# Substitutions in an antibody Fv modelled against a restriction endonuclease domain-containing protein

The starting design was an antibody Fv set against strands, loops and a short helical stretch of a restriction endonuclease domain-containing protein from unclassified Gemmatimonadota. Nothing here was measured: every structure and outcome was predicted.

Target sequence: MAGMRWARLQEDVDCKLRRGAWYRVTHVAGLEAIVDVNRRPLAVPSYVIEIVSTPPHTWTVVPQRHGGARLAAELGPRYGVCPSCRHRARLEERARAMTCTRCKGRFDIAWDEDYLGDG

Starting design: VH: EVQLVESGGGLVQPGGSLRLSCAASGFPFSAYTMNWVRQAPGKGLEWVGEIQSEVNSYTTHYAESVKGRFTISRDDSKNSLYLQMNSLKTEDTAVYYCARLGAAFHIFNRFKYFIDPWGQGTTVTVSS VL: DIVMTQTPLSLSVTPGQPASISCKSSQSLVKYKNYNHLNWVLQKPGQSPQRLIYEASNRDSGVPDRFSGSGSGTDFTLKISRVEAEDVGVYYCMQTLGRLTFGQGTKLEIK

Predicted complex (target, then binder):
């Protein structure tokens, strides 16, 4: 895992990266990065992504203002995105951690992160 | 050594067809949106169209002046971009360039890099 | 589409004198952490277009210090502090925020 990097959107942009989801970074050069989207490369401007060198290990809490009414009805006013498999899930009220029903991983929930928030 | 090399230009009669190719090397071609840009003799640069990456379903967009007559395609396994031109008109006479356009700034390392390589162009002449 | 408007369209300059080219966009080119999606391109006689300036103010590799870009949002300027014979050609601004569009070009000539 040494030398590996991961990227998540840090701006509300119209693109194929899922808000709150982490993607492997295969290359970083200047103002752009190449991310792996389901085994297909995508060049993205580095200023719209947050890049980390430690494997992501917490559910991203995504506020619904960045999604549509359909997601709000299905998942609530905020929803979680699994750090491992990018699955969207209802957040368990008052839970510190949650098990992903898709990949079975258990991860803490980043309640205090204010991801894509007004903070 | 990022390179874009256009080919396939030539002399063609109005109403004819021609297929241009652009061979790419030195960068991860499949990750990028690719563009065709043309320049008529003595005129400025005119965008022809774009084709997006596989992640974006190879979506294409065209200038109104060529819509319905030109088709952009790509073959990522061959690092190649194509422009199929049908129903050619004399006003399509131009040098055609392929181009990659984008910009990125790495906050930890300041690199000068090419985010906008242009090929040398290939000339299409449409005349009776 | 984002419309790019250059002025002047033609510029005749005595060698050693400054030159200035204006580019205006129909909407702001600043997005995502204050990055300006504005480039300047030079096409020298008989050559392919080559980028001079990216992100409004950054010189590309090998571009002399006498070239400078400035501006933000909708108003941008390319300046040449001291014009030389090798600077002749057509200068284009172009934006990369949306589908690619260009200014009309500014032809620089030596008087």
């Amino acid at each position: 895992m040494a030398g590996m990097r991961w990227a998540r959107l840090q701006e509300d942009v119209d693109c194929k990266l899922r808000r709150g989801a982490w993607y492997r970074v295969t290359h970083v050069a200047g103002l752009e990065a190449i991310v792996d989207v389901n085994r297909r490369p995508l060049a993205v401007p580095s200023y719209v992504i947050e890049i980390v060198s430690t494997p992501p290990h917490t559910w991203t809490v995504v506020p619904q203002r960045h999604g549509g009414a359909r997601l709000a009805a299905e998942l609530g006013p905020r929803y979680g995105v699994c750090p491992s498999c990018r699955h969207r899930a209802r957040l368990e009220e008052r839970a510190r951690a949650m098990t992903c029903t898709r990949c079975k991983g258990r991860f803490d929930i980043a309640w205090d992160e204010d991801y894509l928030g007004d903070g | 050594e990022v390179q874009l090399v256009e080919s396939g230009g030539g002399l063609v009669q109005p109403g004819g067809s021609l297929r241009l190719s652009c061979a790419a090397s030195g960068f991860p071609f499949s990750a990028y949106t690719m563009n065709w840009v043309r320049q008529a003799p003595g005129k400025g640069l005119e965008w022809v169209g774009e084709i997006q990456s596989e992640v974006n379903s190879y979506t294409t967009h065209y200038a109104e002046s060529v819509k319905g007559r030109f088709t952009i395609s790509r073959d990522d396994s061959k690092n190649s971009l194509y422009l199929q031109m049908n129903s050619l008109k004399t006003e399509d006479t131009a040098v055609y360039y392929c181009a990659r356009l984008g910009a990125a700034f790495h906050i930890f390392n300041r690199f000068k890099y090419f985010i906008d390589p242009w090929g040398q162009g290939t000339t299409v002449t449409v005349s009776s | 589409d984002i419309v790019m408007t250059q002025t002047p369209l033609s510029l005749s300059v005595t060698p050693g004198q400054p030159a200035s080219i204006s580019c205006k966009s129909s909407q702001s080119l600043v997005k995502y952490k204050n990055y300006n999606h504005l480039n300047w391109v030079l096409q020298k006689p008989g050559q392919s277009p080559q980028r001079l300036i990216y992100e409004a103010s950054n010189r590309d590799s090998g571009v002399p210090d006498r070239f400078s870009g400035s501006g933000s949002g909708t108003d941008f300027t390319l300046k040449i502090s001291r014009v030389e014979a090798e600077d002749v050609g057509v200068y284009y601004c172009m934006q990369t925020l949306g589908r690619l569009t260009f200014g009309q070009g500014t032809k620089l000539e030596i008087k």

Residues were numbered sequentially along each chain, not by an antibody scheme. In CDR-H1, heavy-chain P28, A31 and Y32 lay on the target strands carrying E32, I34 and A43. In CDR-H2, heavy-chain E54 formed a salt bridge with target R40, and heavy-chain V55 packed alongside. Heavy-chain CDR-H3 made backbone hydrogen bonds to target G30 and L31, while light-chain CDR-L1 gathered around the helical target residue Y47.

## Heavy-chain V55L

When heavy-chain V55L was introduced into the starting baseline, predicted binding was weakened. The valine had packed against target K16, V37, R40 and L42. Leucine is also hydrophobic but reaches farther and branches differently, so it may have fitted this space poorly. The design gave no reliable pose in which to check that.

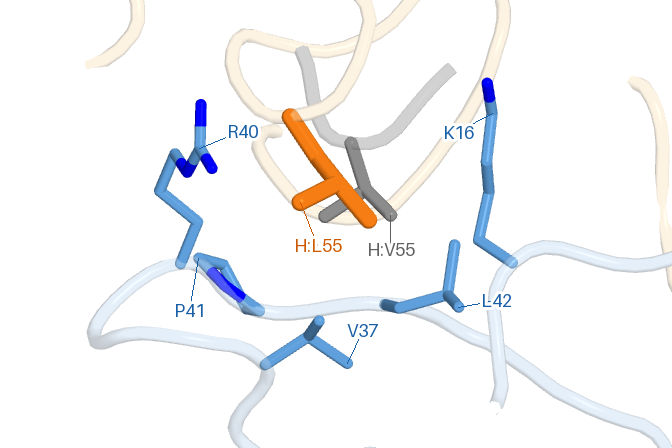
Heavy-chain V55L, with the old side chain in gray, the new one in orange, and target K16, V37, R40, P41 and L42 in blue. Throughout, dashed lines are the polar contacts of just the one model drawn; only those that persist from model to model count as bonds in the text.

## Heavy-chain V55A

The predicted outcome of heavy-chain V55A was a large loss of target engagement. The complex could not be modelled with confidence, but alanine probably gave up much of the packing on target V37 and L42. With both a larger and a smaller side chain faring worse, the site appeared to suit valine's size, and V55 stayed.

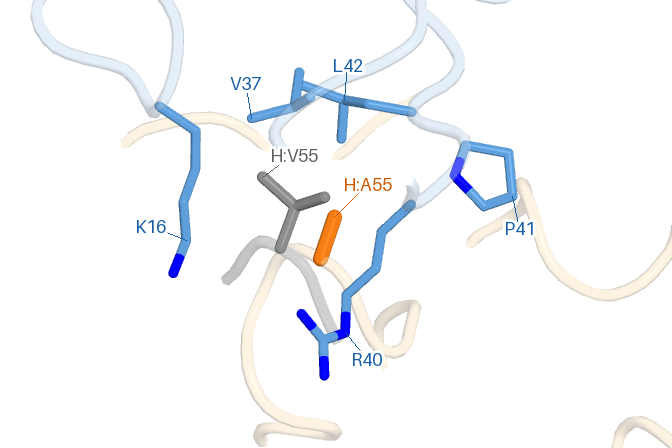
Heavy-chain V55A beside target K16, V37, R40, P41 and L42.

## Heavy-chain A31F

With heavy-chain A31F, computed binding came out far weaker than for the baseline. The alanine had nestled among target I34, P41, L42 and A43, its backbone hydrogen-bonded to that of A43. Such close approach probably left no room for a phenyl ring, although the new pose was too uncertain to show a clash.

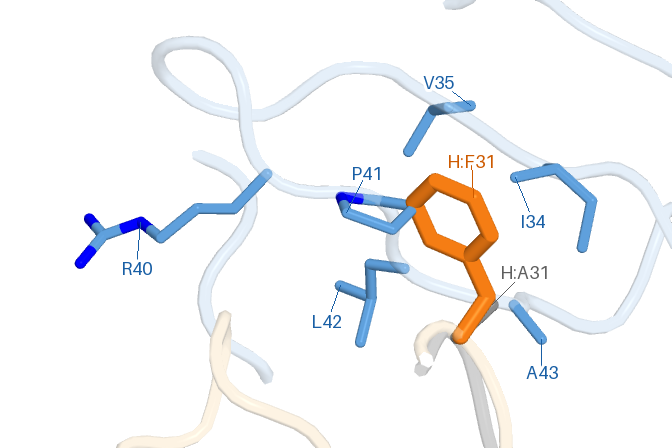
Heavy-chain A31F laid onto the earlier design's pose, with target I34, V35, R40, P41, L42 and A43.

## Heavy-chain Y32K, S53V and F111L

If the binder took on heavy-chain Y32K, S53V and F111L, its engagement was expected to be severely impaired. Heavy-chain Y32 had hydrogen-bonded to target E32 and rested against E32, I34 and A43. Heavy-chain S53 had only grazed target L42, and heavy-chain F111 had no lasting contact. Losing the aromatic ring was a plausible cause, even though lysine could in principle pair with glutamate. However, no trustworthy pose emerged, and none of these substitutions was tested alone.

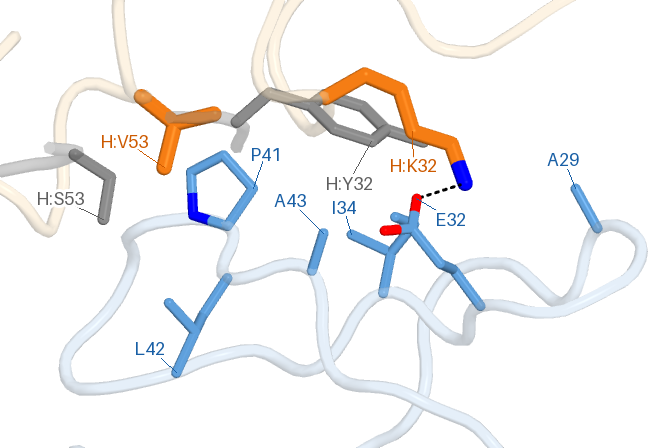
Heavy-chain Y32K and S53V with target A29, E32, I34, P41, L42 and A43.

## Heavy-chain A103M

When heavy-chain A103M was introduced into the baseline, modelled binding was greatly weakened. This CDR-H3 alanine had lightly brushed target L31, P45 and Y47, and the methionine design could not be placed reliably. Light contact need not mean spare room: the longer side chain may have crowded the target or disturbed the loop.

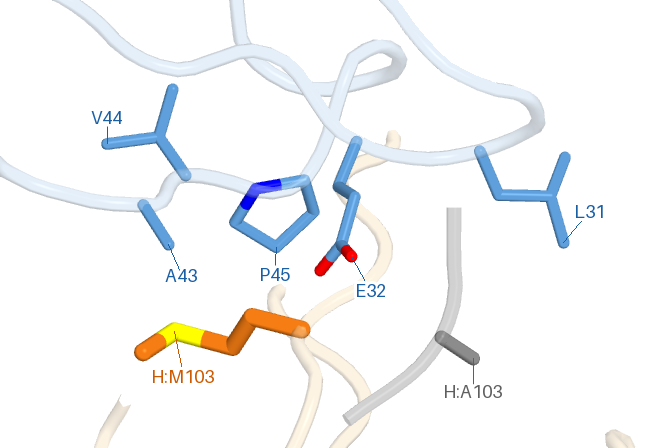
Heavy-chain A103M laid onto the earlier design's pose, near target L31, E32, A43, V44 and P45.

## Light-chain K33N

The computed outcome of light-chain K33N was a loss of engagement. The lysine had lain against target Y47, whose aromatic ring suits a long aliphatic chain with a positive tip. The shorter, neutral asparagine may have been unable to replace that contact, though its position remained unresolved.

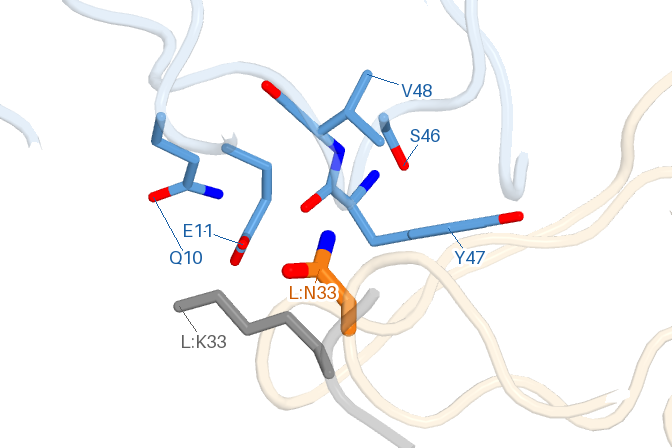
Light-chain K33N laid onto the earlier design's pose, with target Q10, E11, S46, Y47 and V48.

## Heavy-chain V55L, N56D and H106P

With heavy-chain V55L, N56D and H106P, predicted binding came out far weaker than for the baseline, and no dependable pose was obtained. V55L had already been unfavorable alone. Heavy-chain N56 had contacted target K16, and heavy-chain H106 had shared a backbone hydrogen bond with target G30. Proline restricts the backbone and lacks an amide hydrogen, so it could have added to the damage, but its effect was inseparable from that of N56D.

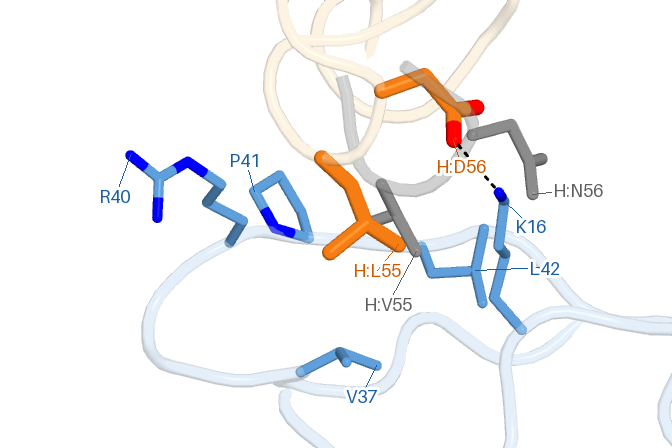
Heavy-chain V55L and N56D beside target K16, V37, R40, P41 and L42.

## Heavy-chain R110G

Once the binder took on heavy-chain R110G, its engagement was predicted to be enhanced. Neither arginine nor glycine held a steady contact with the target, but elsewhere in CDR-H3, heavy-chain F105 gained packing against target V44. The benefit therefore seemed indirect, perhaps because glycine's backbone freedom let the loop settle differently. This design became the baseline.

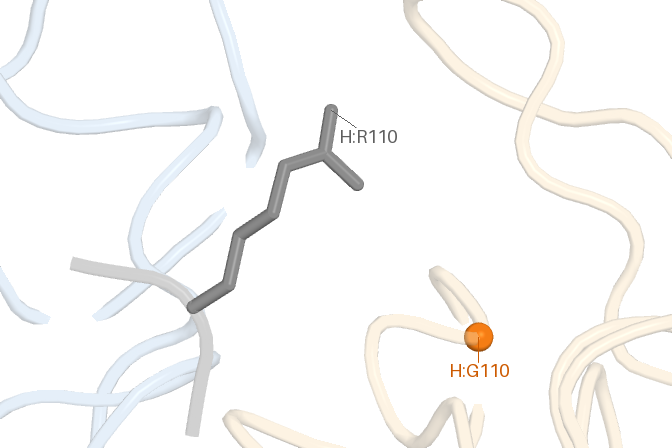
Heavy-chain R110G, with the old binder laid onto the new pose and no target residue close enough to be drawn.

## Heavy-chain N56E, A104S and F105G

When heavy-chain N56E, A104S and F105G were introduced into that baseline, predicted binding was improved. In the R110G background, heavy-chain N56 had only skimmed target K16 and L42, whereas the longer glutamate packed against L42. Heavy-chain A104 had been in marginal contact with target L42 and A43, and the serine formed a backbone-to-backbone hydrogen bond with A43.

Heavy-chain F105 had by then lain against target C15, L17, V44, P45 and V48, and glycine surrendered all of this. A more flexible loop may have compensated by repacking, but no single substitution could be credited. All three were carried forward.

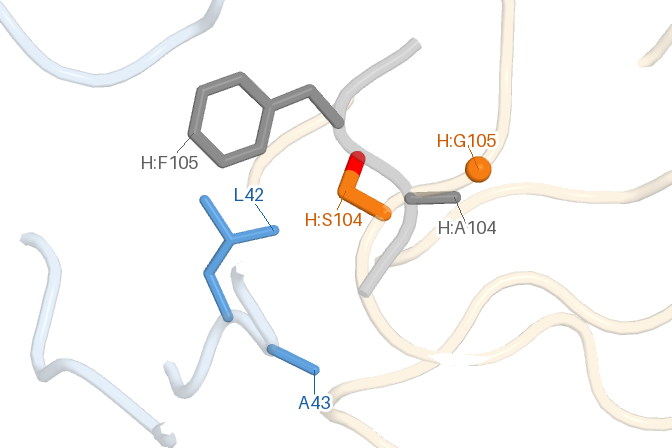
Heavy-chain F105G and A104S near target L42 and A43, with the old binder laid onto the new pose.

## Heavy-chain F111N

The predicted outcome of heavy-chain F111N was essentially no change in engagement. In the current baseline the phenylalanine covered target V13, V44 and P45, whereas asparagine made no persistent contact. The pose also shifted, and heavy-chain Y113 lost its packing on target L31. The contacts did not explain why these losses cost so little. The baseline kept F111.

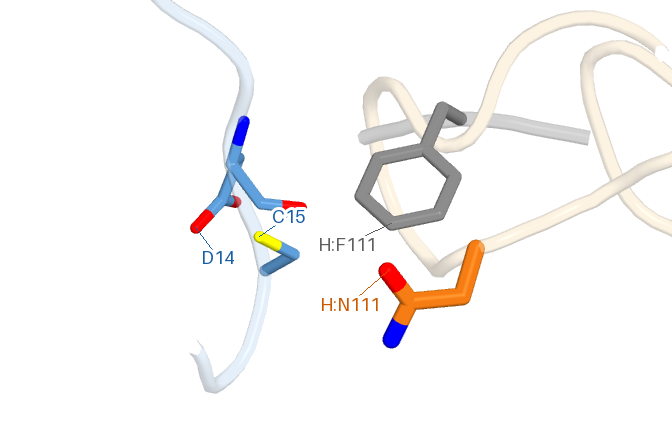
Heavy-chain F111N near target D14 and C15, with the old binder laid onto the new pose.

## Heavy-chain A31S

With heavy-chain A31S, modelled binding came out far weaker than for the baseline, and the pose became uncertain. The alanine had still occupied its niche among target I34, P41, L42 and A43. Serine adds only a hydroxyl, but burying one without a partner is costly. Together with A31F, this suggested a tight, nonpolar site intolerant of added bulk or polarity.

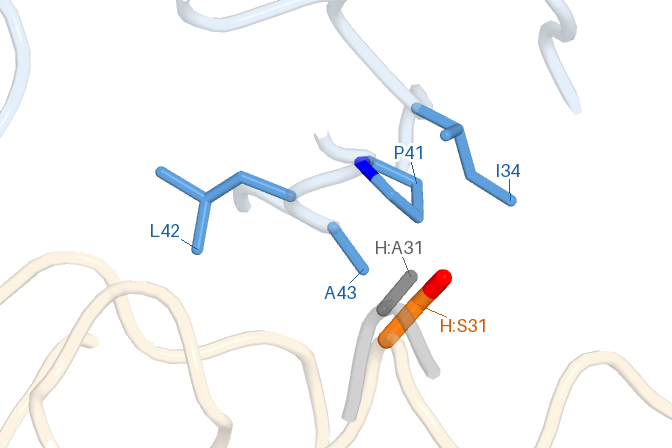
Heavy-chain A31S among target I34, P41, L42 and A43.

## Heavy-chain G102I

If the binder took on heavy-chain G102I, its engagement was expected to be enhanced. The glycine had scarcely reached target E32, while isoleucine packed against E32, A43, V44 and P45. Its branched hydrophobic side chain apparently filled vacant space over the target strands. The substitution joined the baseline.

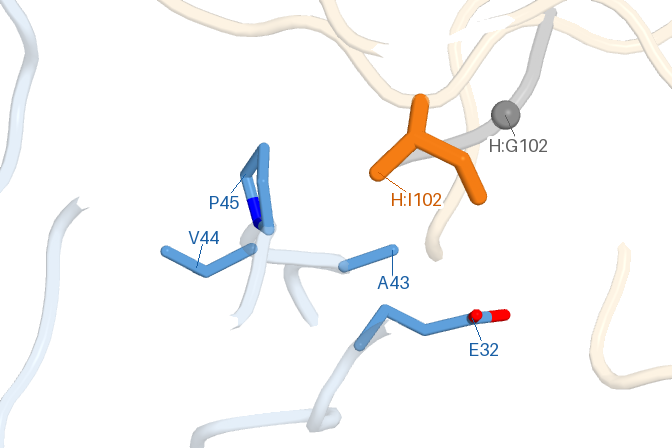
Heavy-chain G102I with target E32, A43, V44 and P45.

## Heavy-chain E54Y and N109I with light-chain Y32M

When heavy-chain E54Y and N109I and light-chain Y32M were introduced together, computed binding was greatly weakened. Heavy-chain E54 had leaned on target R40, and heavy-chain N109 had made a backbone hydrogen bond with target D14. Light-chain Y32 had contacted target E11, V13 and Y47. The loss of a complementary charge, a changed loop shape or the missing light-chain ring could each have mattered. Without a credible pose or single substitutions, the cause stayed open.

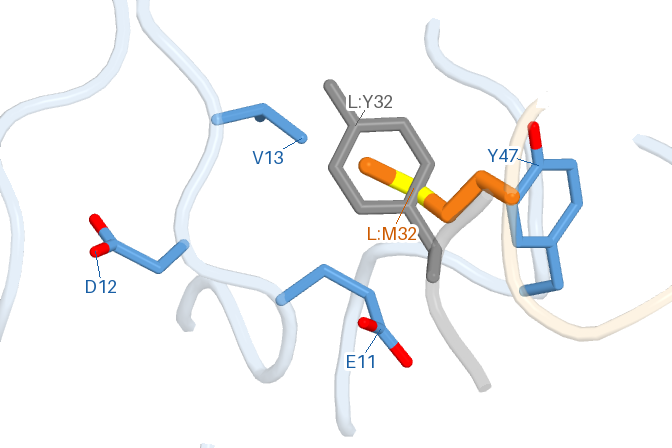
Light-chain Y32M with target E11, D12, V13 and Y47.

## Light-chain Y35F

The predicted outcome of light-chain Y35F was a loss of engagement. Both rings packed against target Y47, so the contacts did not account for the difference. The hydroxyl may have helped through solvation or by supporting CDR-L1, and the tyrosine was retained.

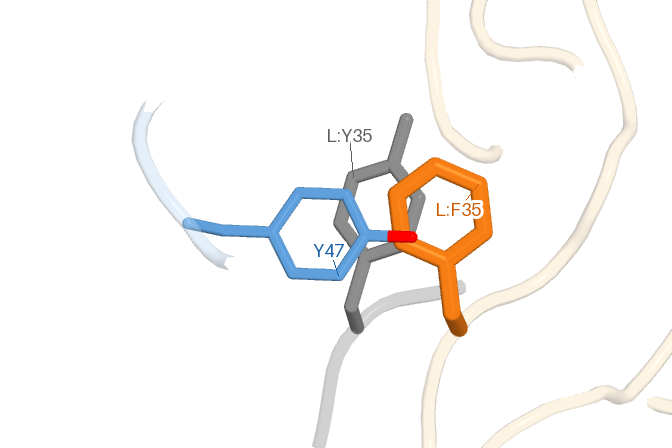
Light-chain Y35F beside target Y47.

## The final design and what the predictions favored

The best design of the series carried heavy-chain N56E, G102I, A104S, F105G and R110G, with the light chain unchanged. Its predicted binding was far better than that of the start, and its interface was modelled with confidence.

Final design: VH: EVQLVESGGGLVQPGGSLRLSCAASGFPFSAYTMNWVRQAPGKGLEWVGEIQSEVESYTTHYAESVKGRFTISRDDSKNSLYLQMNSLKTEDTAVYYCARLIASGHIFNGFKYFIDPWGQGTTVTVSS VL: DIVMTQTPLSLSVTPGQPASISCKSSQSLVKYKNYNHLNWVLQKPGQSPQRLIYEASNRDSGVPDRFSGSGSGTDFTLKISRVEAEDVGVYYCMQTLGRLTFGQGTKLEIK

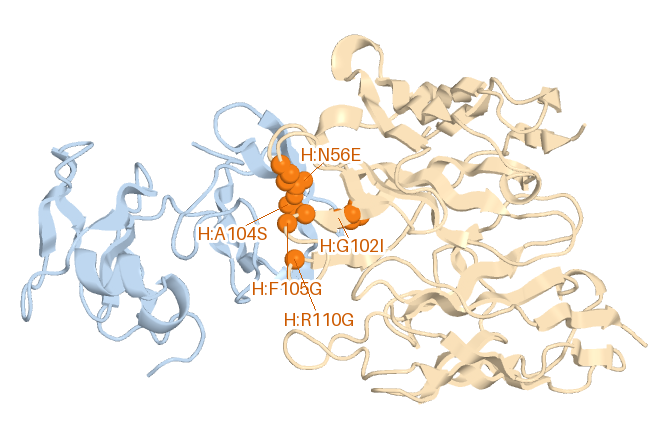
The whole final complex, with the target in pale blue, the binder in pale orange and the side chains that differ from the start as orange spheres.

Along the target strands, the predictions favored closely fitted nonpolar side chains: heavy-chain A31 against target I34 and P41, heavy-chain V55 against target V37 and L42, and heavy-chain I102 over target A43, V44 and P45. The favored design also placed aromatic heavy-chain Y32 at target E32, and acidic heavy-chain E54 and E56 by target R40 and K16, although these positions were varied only in combinations. Around target Y47, the predictions preferred light-chain K33 to asparagine and light-chain Y35 to phenylalanine, with light-chain Y32 adding aromatic packing.

In CDR-H3, they favored glycine over arginine at heavy-chain 110, and heavy-chain S104 and G105 as part of a set with E56. Heavy-chain F111 contacted the target but appeared replaceable. The changes to avoid, by these predictions, were bulk or polarity at heavy-chain 31, a longer or shorter side chain at heavy-chain 55, and a long one at heavy-chain 103.